A tryptophan stands out on the surface this binder covers. It lies in a strand whose backbone is free to pair with a visiting loop, and it offers a broad aromatic face among leucine, phenylalanine and alanine. Acidic residues sit close by in the same strand and in a neighbouring helix, so the site mixes greasy patches with negative charge.

The target is a DUF503 domain-containing protein from Sporomusaceae, shown here as a sequence that may be only one of its domains; the family name marks a domain of unknown function. The binder is a nanobody. Both the complexes and the verdicts on binding below came out of computation, and none has been tested at the bench.

Target sequence: MYVAVCSLELFIPQAASRKDRRQAVKSLVERIRARTGASVAEVDGQETWQRATLGVAMVSGEKAFLDKQVQQVRRLAEDQLEAELAWFSVEYY
Starting nanobody: QVQLVESGGGLVQPGGSLRLSCAASGFTIGSFKSSWVRQAPGEGFEWVSSINSGGRTKDGDSAKGRFTTSRDDAKNTLYLQMSNLQPEDTGVYYCATGNLDSNGNTQLSWGQGTQVTVSS

Here is the predicted structure of the unmutated complex.
């Protein structure tokens, strides 16, 4: 059994308010869940409306499947119009 | 050593044009998405435009077909052609691009920025 935990730091230049930040983050979260079925949560960055940190967790019996899903999460975040991907890392367990 | 250096900013009258350059060294600029981001005095950052590794561009609302982002892979340089500039376009323009650190993690590298001032 393998678990992949992705850490994403987002920079959201268009956010003029905390509400705008929540919309940008929500859009990406929904797409990650829809495309991968992952567990996704915002985990830090509460005080800075132009930044957000997301945690993404996925489990599988096959590491190769997790590798593909991790790359899909990265691509979704990189192609996001509303947020810049400032940091992406993955740990496997 | 990863480095991004912006140039081409300056003072221009409303309706004028400028071409910004962002020269990259220490990595291949075309391997990741690159973006132009700006900051007006006293304001937050505003996304201007992006170009992905495949050359597809996306523009922010403020660009409205006035700005064109391009990349010259042979020169390892990102460009922003700006036209019909207005006072609200005044600010510091930064290029930002993804790259890999020594551990294989994605990080975002920034230049020092170039000043654009639109004033009559």
């Amino acid at each position: 059994m393998y678990v992949a935990v992705c850490s994403l730091e987002l920079f959201i230049p268009q956010a003029a308010s905390r509400k705008d930040r929540r919309q940008a983050v929500k859009s990406l979260v929904e797409r990650i869940r829809a495309r991968t079925g992952a567990s996704v949560a915002e985990v830090d960055g509460q005080e800075t409306w132009q930044r957000a940190t997301l945690g993404v967790a996925m489990v599988s019996g096959e590491k190769a499947f997790l590798d593909k899903q991790v790359q899909q999460v990265r691509r979704l975040a990189e192609d996001q119009l509303e947020a810049e991907l400032a940091w992406f890392s993955v740990e496997y367990y | 050593q990863v480095q991004l250096v912006e140039s081409g900013g300056g003072l221009v009258q409303p309706g004028g044009s400028l071409r910004l350059s962002c020269a990259a060294s220490g990595f291949t600029i075309g391997s990741f998405k690159s973006s132009w981001v700006r900051q007006a005095p006293g304001e937050g950052f505003e996304w201007v435009s992006s170009i992905n590794s495949g050359g597809r561009t996306k523009d922010g609302d403020s660009a409205k077909g006035r700005f064109t982002t391009s990349r010259d892979d042979a020169k390892n340089t990102l460009y922003l052609q700006m036209s019909n500039l207005q006072p609200e376009d005044t600010g510091v323009y930064y290029c930002a691009t993804g790259n890999l650190d020594s551990n294989g993690n994605t990080q975002l590298s920034w230049g020092q920025g170039t000043q654009v001032t639109v004033s009559s």

Residues are numbered straight along each chain, not by an antibody scheme. The tryptophan is target Trp87. In the starting model, binder CDR3 ran alongside its strand: Thr106 and Leu108 made backbone-to-backbone hydrogen bonds with target Phe88 and Ala86, while Asn105 and Gln107 lay against Trp87. From CDR1, binder Lys33 formed a salt bridge with target Glu84, and Ser35 hydrogen-bonded to the same acid. Binder framework residues Val37, Phe45, Trp47 and Trp110 covered target Phe11, Pro13 and their surroundings.

### Asn52→Leu in CDR2

Asn52 had no steady contact with the target in the starting design, although the loop around target Asp79 and Leu81 was near. The mutant was predicted to bind far more tightly than the start, and it became the incumbent. Leu52 now rested against target Asp79 and Leu81, and the backbone of binder Lys33 gained a hydrogen bond to target Glu78. The likely reason is hydrophobic: leucine can bury its side chain against Leu81 in a way that polar asparagine does not.

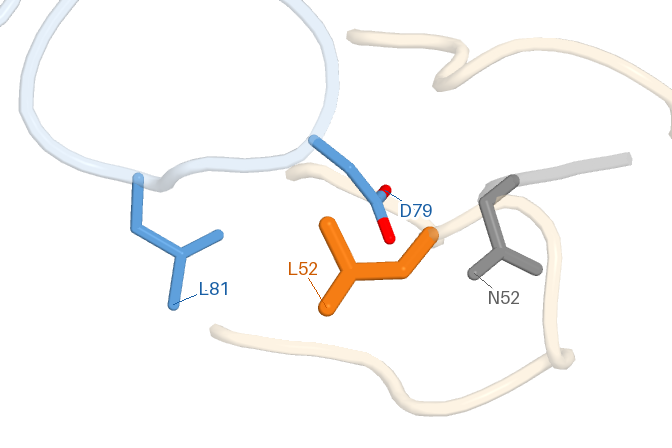
Asn52→Leu, with the old side chain in gray, the new one in orange and target residues Asp79 and Leu81 in blue. Only one of the repeated predictions is pictured each time, with dashes for its possible hydrogen bonds; a bond that most other predictions lack is treated as absent in the text.

### Phe32→Arg in CDR1

Binder Phe32 lay against target Glu78, on the helix beside the strand. The mutation replaced its aromatic ring with a long, positively charged chain. The mutant came out far behind in the prediction, and Phe32 stayed. The model did not settle on a trustworthy placement for this mutant, so there were no new contacts to interpret and no contact-based reason to offer.

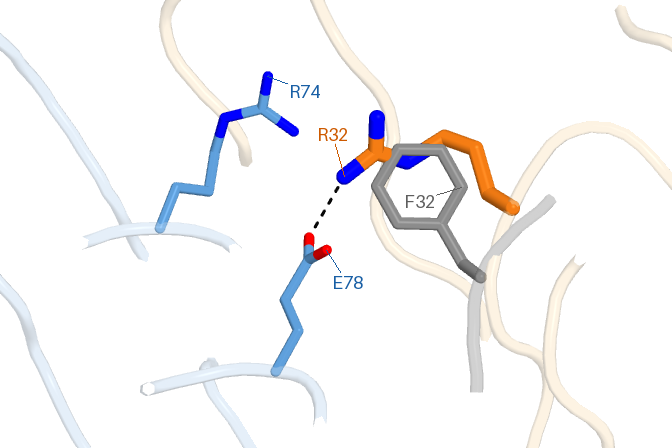
Phe32→Arg, shown with target residues Arg74 and Glu78.

### Thr57→Ser in CDR2

Thr57 made no steady contact with the target. The mutation removed one methyl group and kept the hydroxyl. The mutant was predicted to bind better than the incumbent and took its place, so Ser57 was carried forward with Leu52. Ser57 did not touch the target steadily either, and the contacts leave the gain unexplained.

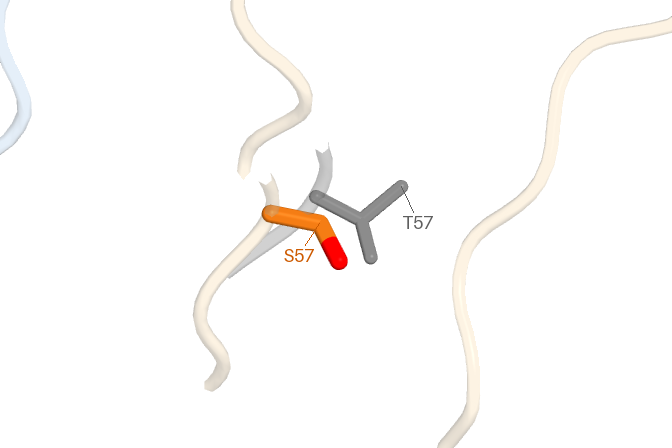
Thr57→Ser, a position with no target residue close enough to be drawn.

### Lys58→Gly in CDR2

Lys58 rested against target Leu81. The mutation stripped away the whole side chain, charge included. The modelled interaction got stronger, and Gly58 joined Leu52 and Ser57 in the new incumbent. Only a marginal contact with Leu81 remained. One plausible reading is that a charged side chain gained little beside a hydrophobic leucine, so its removal cost little; why the mutant improved is not visible in the contacts.

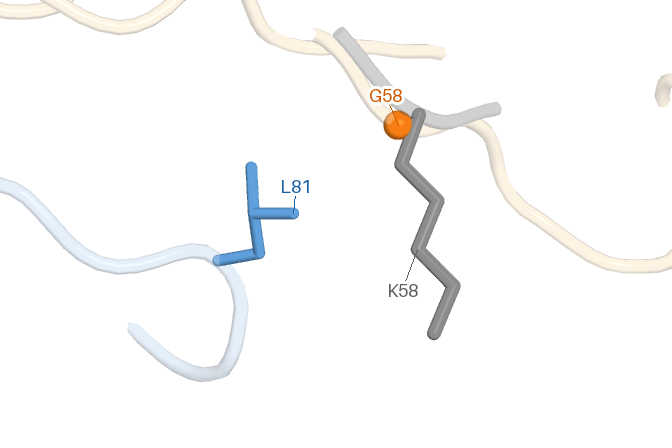
Lys58→Gly, shown with target residue Leu81.

### Leu52→His in CDR2

In the incumbent, binder Leu52 touched target Asp79, Gln80 and Leu81. The mutation put a polar ring in its place. The mutant was a far poorer predicted binder, and Leu52 was kept. His52 did make a hydrogen bond to the backbone of Asp79 and still touched Asp79 and Leu81. Elsewhere, binder Trp47 lost its backbone-to-backbone hydrogen bond with target Pro13, and Ser53 lost its hydrogen bonds to Asp79. The new polar contact probably did not make up for the hydrophobic side chain that was lost.

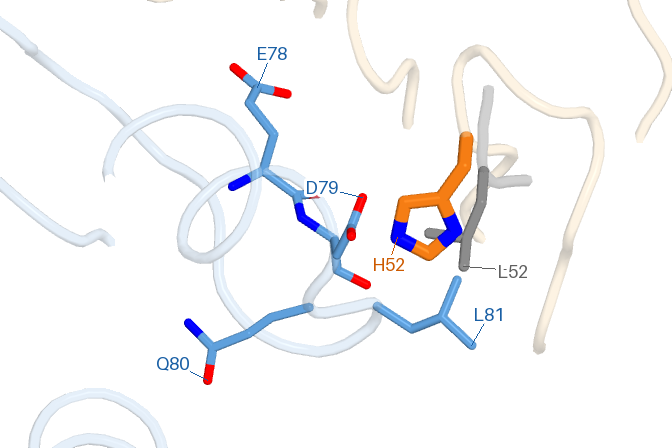
Leu52→His, shown with target residues Glu78, Asp79, Gln80 and Leu81.

### Phe32→Arg, on the newer incumbent

The same mutation was made again, now alongside Leu52, Ser57 and Gly58. Phe32 still lay against target Glu78. The mutant was predicted to bind more weakly than the incumbent, and Phe32 stayed once more. This time the model gave a readable interface. Arg32 formed a salt bridge with Glu78 but also came close to target Arg74, which carries the same charge. Binder Asn105 gained a hydrogen bond to the backbone of target Val90 and left Trp87, Thr106 reached Arg74, and the backbone of Lys33 lost its hydrogen bond to Glu78. Repulsion from Arg74 may have offset part of what the salt bridge offered.

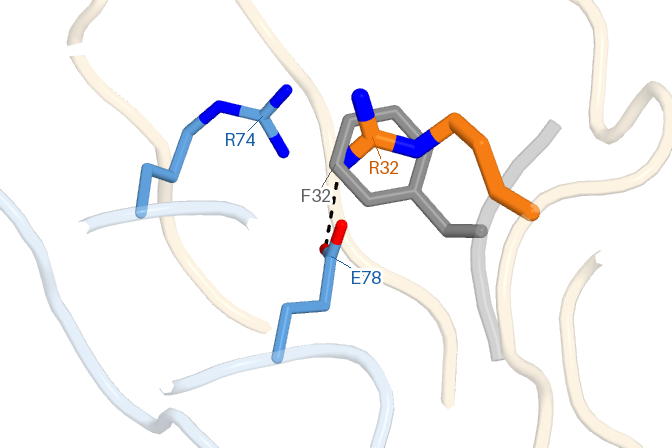
Phe32→Arg in the later design, shown with target residues Arg74 and Glu78.

### Gly98→Ala in CDR3

Gly98 had no steady contact with the target. The mutation added a single methyl group. The prediction barely separated the mutant from the incumbent, and Gly98 was retained. Ala98 now touched target Glu78, but a small nonpolar group beside an acid probably has little to offer.

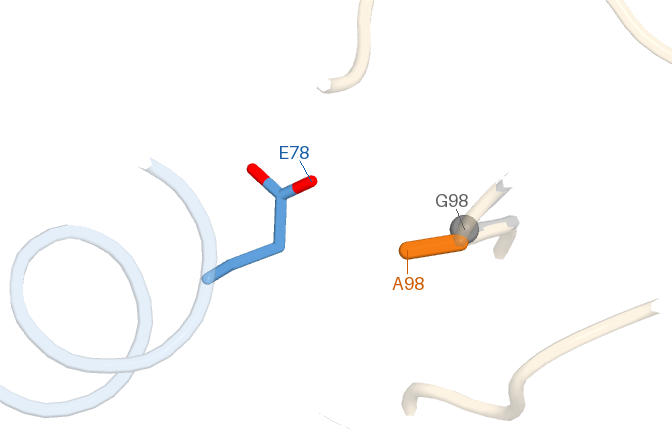
Gly98→Ala, shown with target residue Glu78.

### Phe32→Ile in CDR1

Phe32 was again the residue against target Glu78. Isoleucine kept the hydrophobic character but gave up the aromatic ring. The mutant came out behind in the prediction, and the incumbent was unchanged. Ile32 still touched Glu78, yet the surroundings shifted: the backbone of Lys33 lost its hydrogen bond to Glu78, and both Asn105 and Gln107 lost contact with target Trp87, while Asn105 gained a hydrogen bond to the backbone of Val90. Since neither arginine nor isoleucine served here, the flat aromatic ring itself may matter, perhaps by supporting the neighbouring loops.

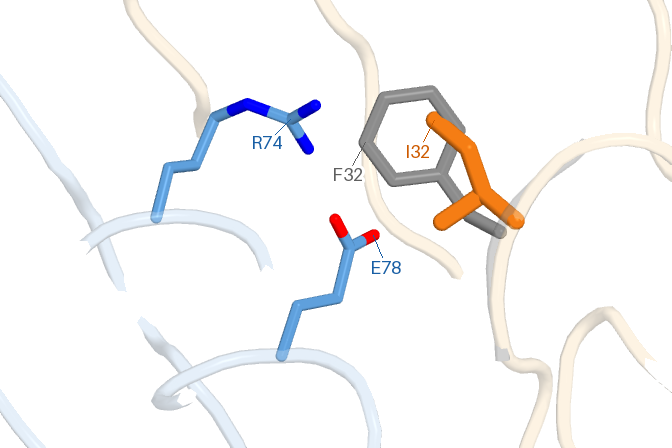
Phe32→Ile, shown with target residues Arg74 and Glu78.

### Asn105→Ser in CDR3

Binder Asn105 lay against target Trp87 and Ser89. The mutation kept a polar group on a shorter side chain. The mutant was predicted to bind worse, so Asn105 remained. Ser105 still met Trp87 but no longer reached Ser89, while Thr106 picked up a contact with Arg74. The smaller side chain probably covered less of the strand.

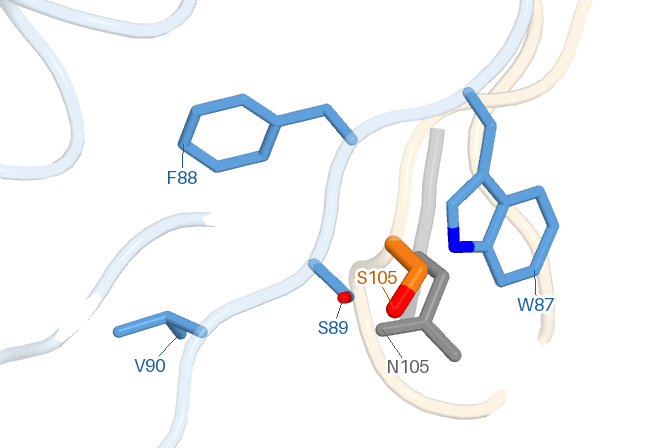
Asn105→Ser, shown with target residues Trp87, Phe88, Ser89 and Val90.

### Thr106→Ile in CDR3

Thr106 touched target Leu85 and Phe88 and shared a backbone-to-backbone hydrogen bond with Phe88. The mutation exchanged its hydroxyl for a larger, wholly hydrophobic side chain. In the prediction the mutant was level with the incumbent, which stayed in place. Ile106 kept the backbone bond and the Phe88 contact, and touched Arg74 and Glu78 instead of Leu85. The extra hydrophobic bulk now faced two charged residues, which may be why it brought no gain.

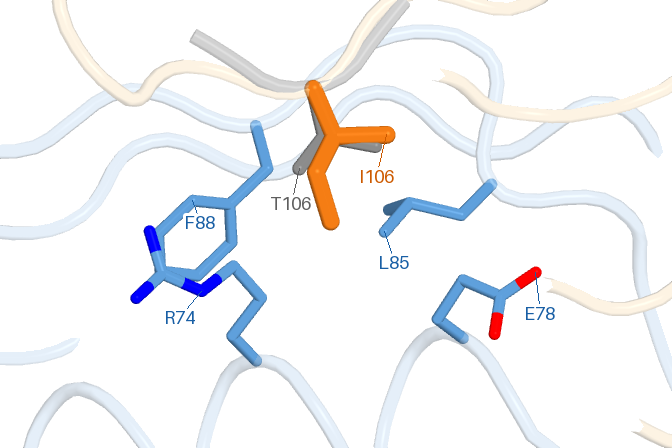
Thr106→Ile, shown with target residues Arg74, Glu78, Leu85 and Phe88.

### Leu108→Ser in CDR3

Leu108 paired backbone to backbone with target Ala86 and laid its side chain against the same residue. The mutation left a small polar side chain there. The modelled interaction got weaker, and Leu108 was kept. Ser108 held both the backbone pairing and the contact with Ala86, and Thr106 gained a contact with Arg74. With the pairing intact, the likeliest loss is the hydrophobic cover that leucine gave to Ala86.

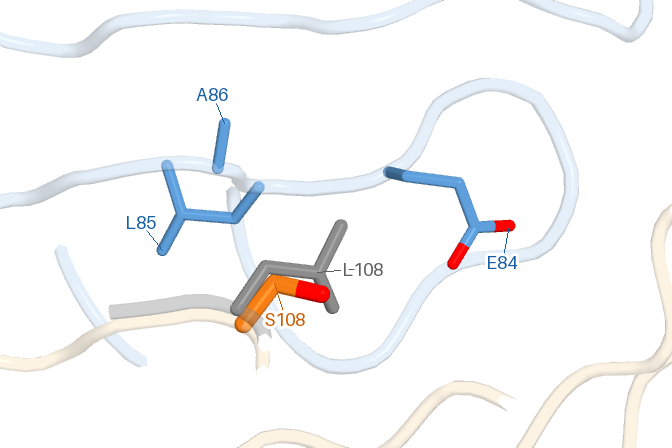
Leu108→Ser, shown with target residues Glu84, Leu85 and Ala86.

### Lys33→Tyr in CDR1

Lys33 was the busiest polar residue of the incumbent. Its side chain formed a salt bridge with target Glu84 and hydrogen bonds to the backbone of Gln80 and Ala83, while its own backbone bonded to Glu78. The mutation replaced the positive charge with a neutral aromatic ring. The mutant was predicted to bind far more weakly, and Lys33 stayed. No reliable arrangement emerged from the model, so the new contacts cannot be read. What is certain is that tyrosine cannot supply the positive charge that answered Glu84, and this probably contributed.

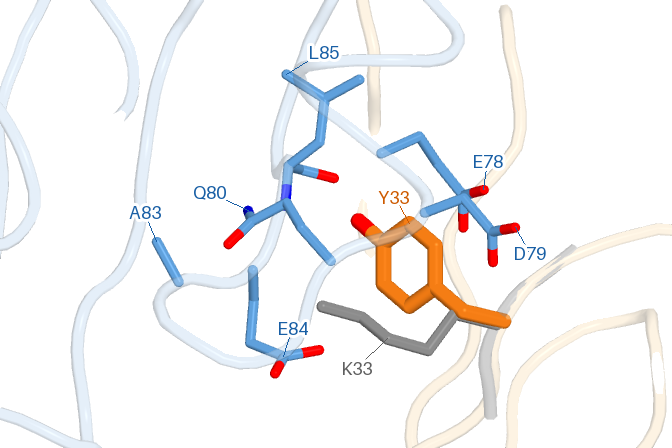
Lys33→Tyr, with the mutant laid onto the earlier design's pose, beside target residues Glu78, Asp79, Gln80, Ala83, Glu84 and Leu85.

### Leu52→Ser in CDR2

Leu52 still covered target Asp79, Gln80 and Leu81. The mutation left a short polar side chain in its place. The mutant fell far behind in the prediction, and Leu52 held its position. Ser52 kept only a trace of contact with Leu81. Lys33 shifted to touch Gln80 and Leu81, with a hydrogen bond to the backbone of Leu81, while Trp47 lost its backbone bond with Pro13 and its contact with Gln14, and the backbone of Ser53 lost its bond to Asp79. As with histidine, the likely cost was the loss of a hydrophobic side chain beside Leu81.

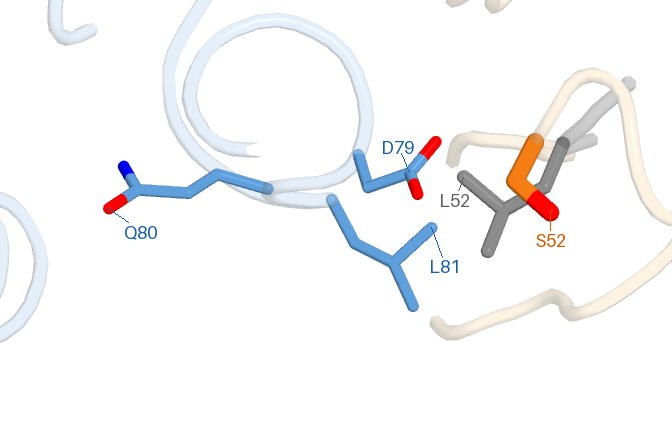
Leu52→Ser, shown with target residues Asp79, Gln80 and Leu81.

### Ser35→Thr in CDR1

Binder Ser35 hydrogen-bonded to target Glu84. The mutation kept the hydroxyl and added a methyl group. The mutant was predicted to bind about as well as the incumbent, and Ser35 was retained. Thr35 preserved the hydrogen bond and also lay against Glu84, but Ser53 lost its hydrogen bonds to Asp79. Keeping the hydroxyl probably explains why so little changed.

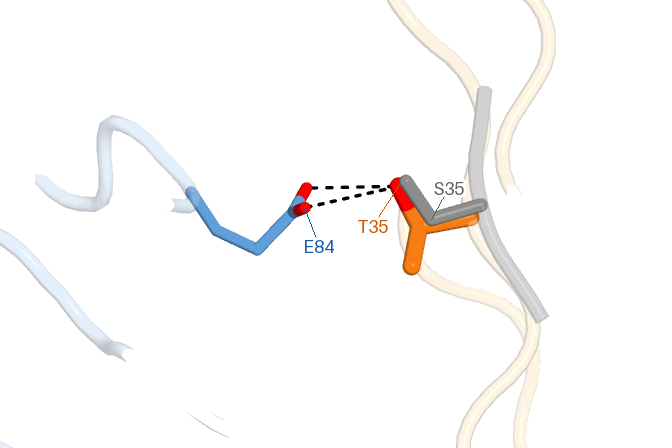
Ser35→Thr, shown with target residue Glu84.

### Asp101→Leu in CDR3

Asp101 only grazed target Trp87. The mutation swapped its negative charge for a hydrophobic side chain. The mutant matched the incumbent in the prediction, and Asp101 stayed. Leu101 lay properly against Trp87, Phe32 reached Arg74, and Asn105 touched Phe88 and bonded to the backbone of Val90. More contacts did not bring a stronger predicted interaction, and the model does not show what offset them.

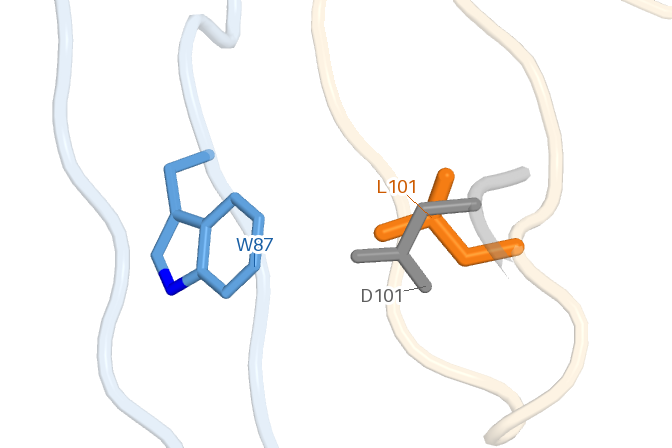
Asp101→Leu, shown with target residue Trp87.

### Thr106→Asn in CDR3

Thr106 again touched target Leu85 and Phe88, with its backbone paired to Phe88. Asparagine brought a longer polar side chain. The mutant was predicted to bind no better and no worse, and the incumbent kept Thr106. Asn106 held every earlier contact and added a hydrogen bond to Arg74. That bond may be worth little if it forms at the expense of contacts with water.

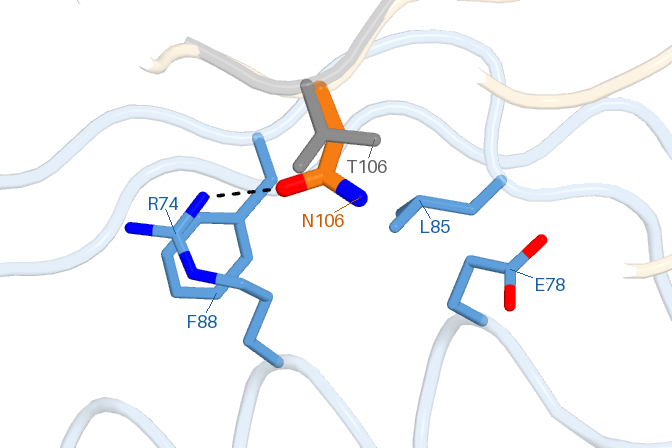
Thr106→Asn, shown with target residues Arg74, Glu78, Leu85 and Phe88.

### The design that remained

The overall best was the starting nanobody with Asn52→Leu + Thr57→Ser + Lys58→Gly, all in CDR2. It was predicted to bind far more tightly than the start.

Final nanobody: QVQLVESGGGLVQPGGSLRLSCAASGFTIGSFKSSWVRQAPGEGFEWVSSILSGGRSGDGDSAKGRFTTSRDDAKNTLYLQMSNLQPEDTGVYYCATGNLDSNGNTQLSWGQGTQVTVSS

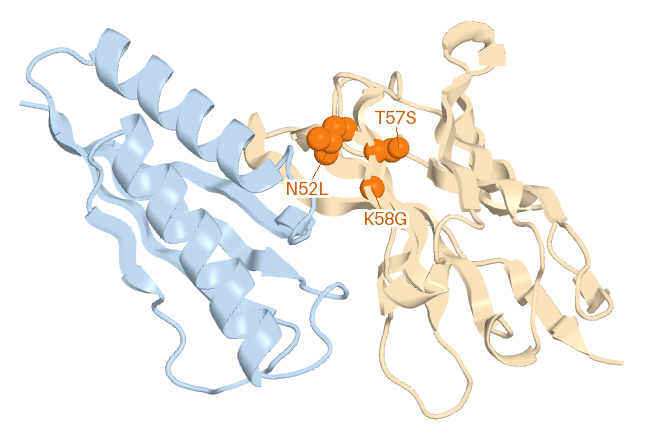
The whole final complex, with the target in pale blue, the binder in pale orange and the side chains that differ from the start as orange spheres.

### What this target wants from a binder

The predictions favor a hydrophobic side chain at binder position 52, against target Leu81 and its loop. Leucine was far ahead of asparagine, histidine and serine there, even though histidine formed a new hydrogen bond. Nearby, serine at 57 and glycine at 58 were preferred to threonine and lysine, for reasons the contacts do not settle.

In CDR1, they favor keeping Lys33, whose positive charge answers Glu84, though only tyrosine was tried against it. Position 32 favors phenylalanine; arginine and isoleucine both fell behind, so neither charge nor greasiness alone was enough. At 35, a small side chain with a hydroxyl suits Glu84, and serine and threonine were equivalent.

In CDR3, the backbone pairing with Ala86 and Phe88 is worth preserving, but it is not sufficient: Leu108→Ser kept it and still lost ground. Leucine at 108 and asparagine at 105 are the favored side chains. Position 106 is tolerant, with threonine, isoleucine and asparagine roughly equal, and changes at 98 and 101 made little difference.

The main things to avoid are polar replacements at 52 and 108, loss of the positive charge at 33, and loss of the aromatic ring at 32. A new contact or hydrogen bond should not be taken as a gain in itself, since several mutants acquired one without any predicted improvement.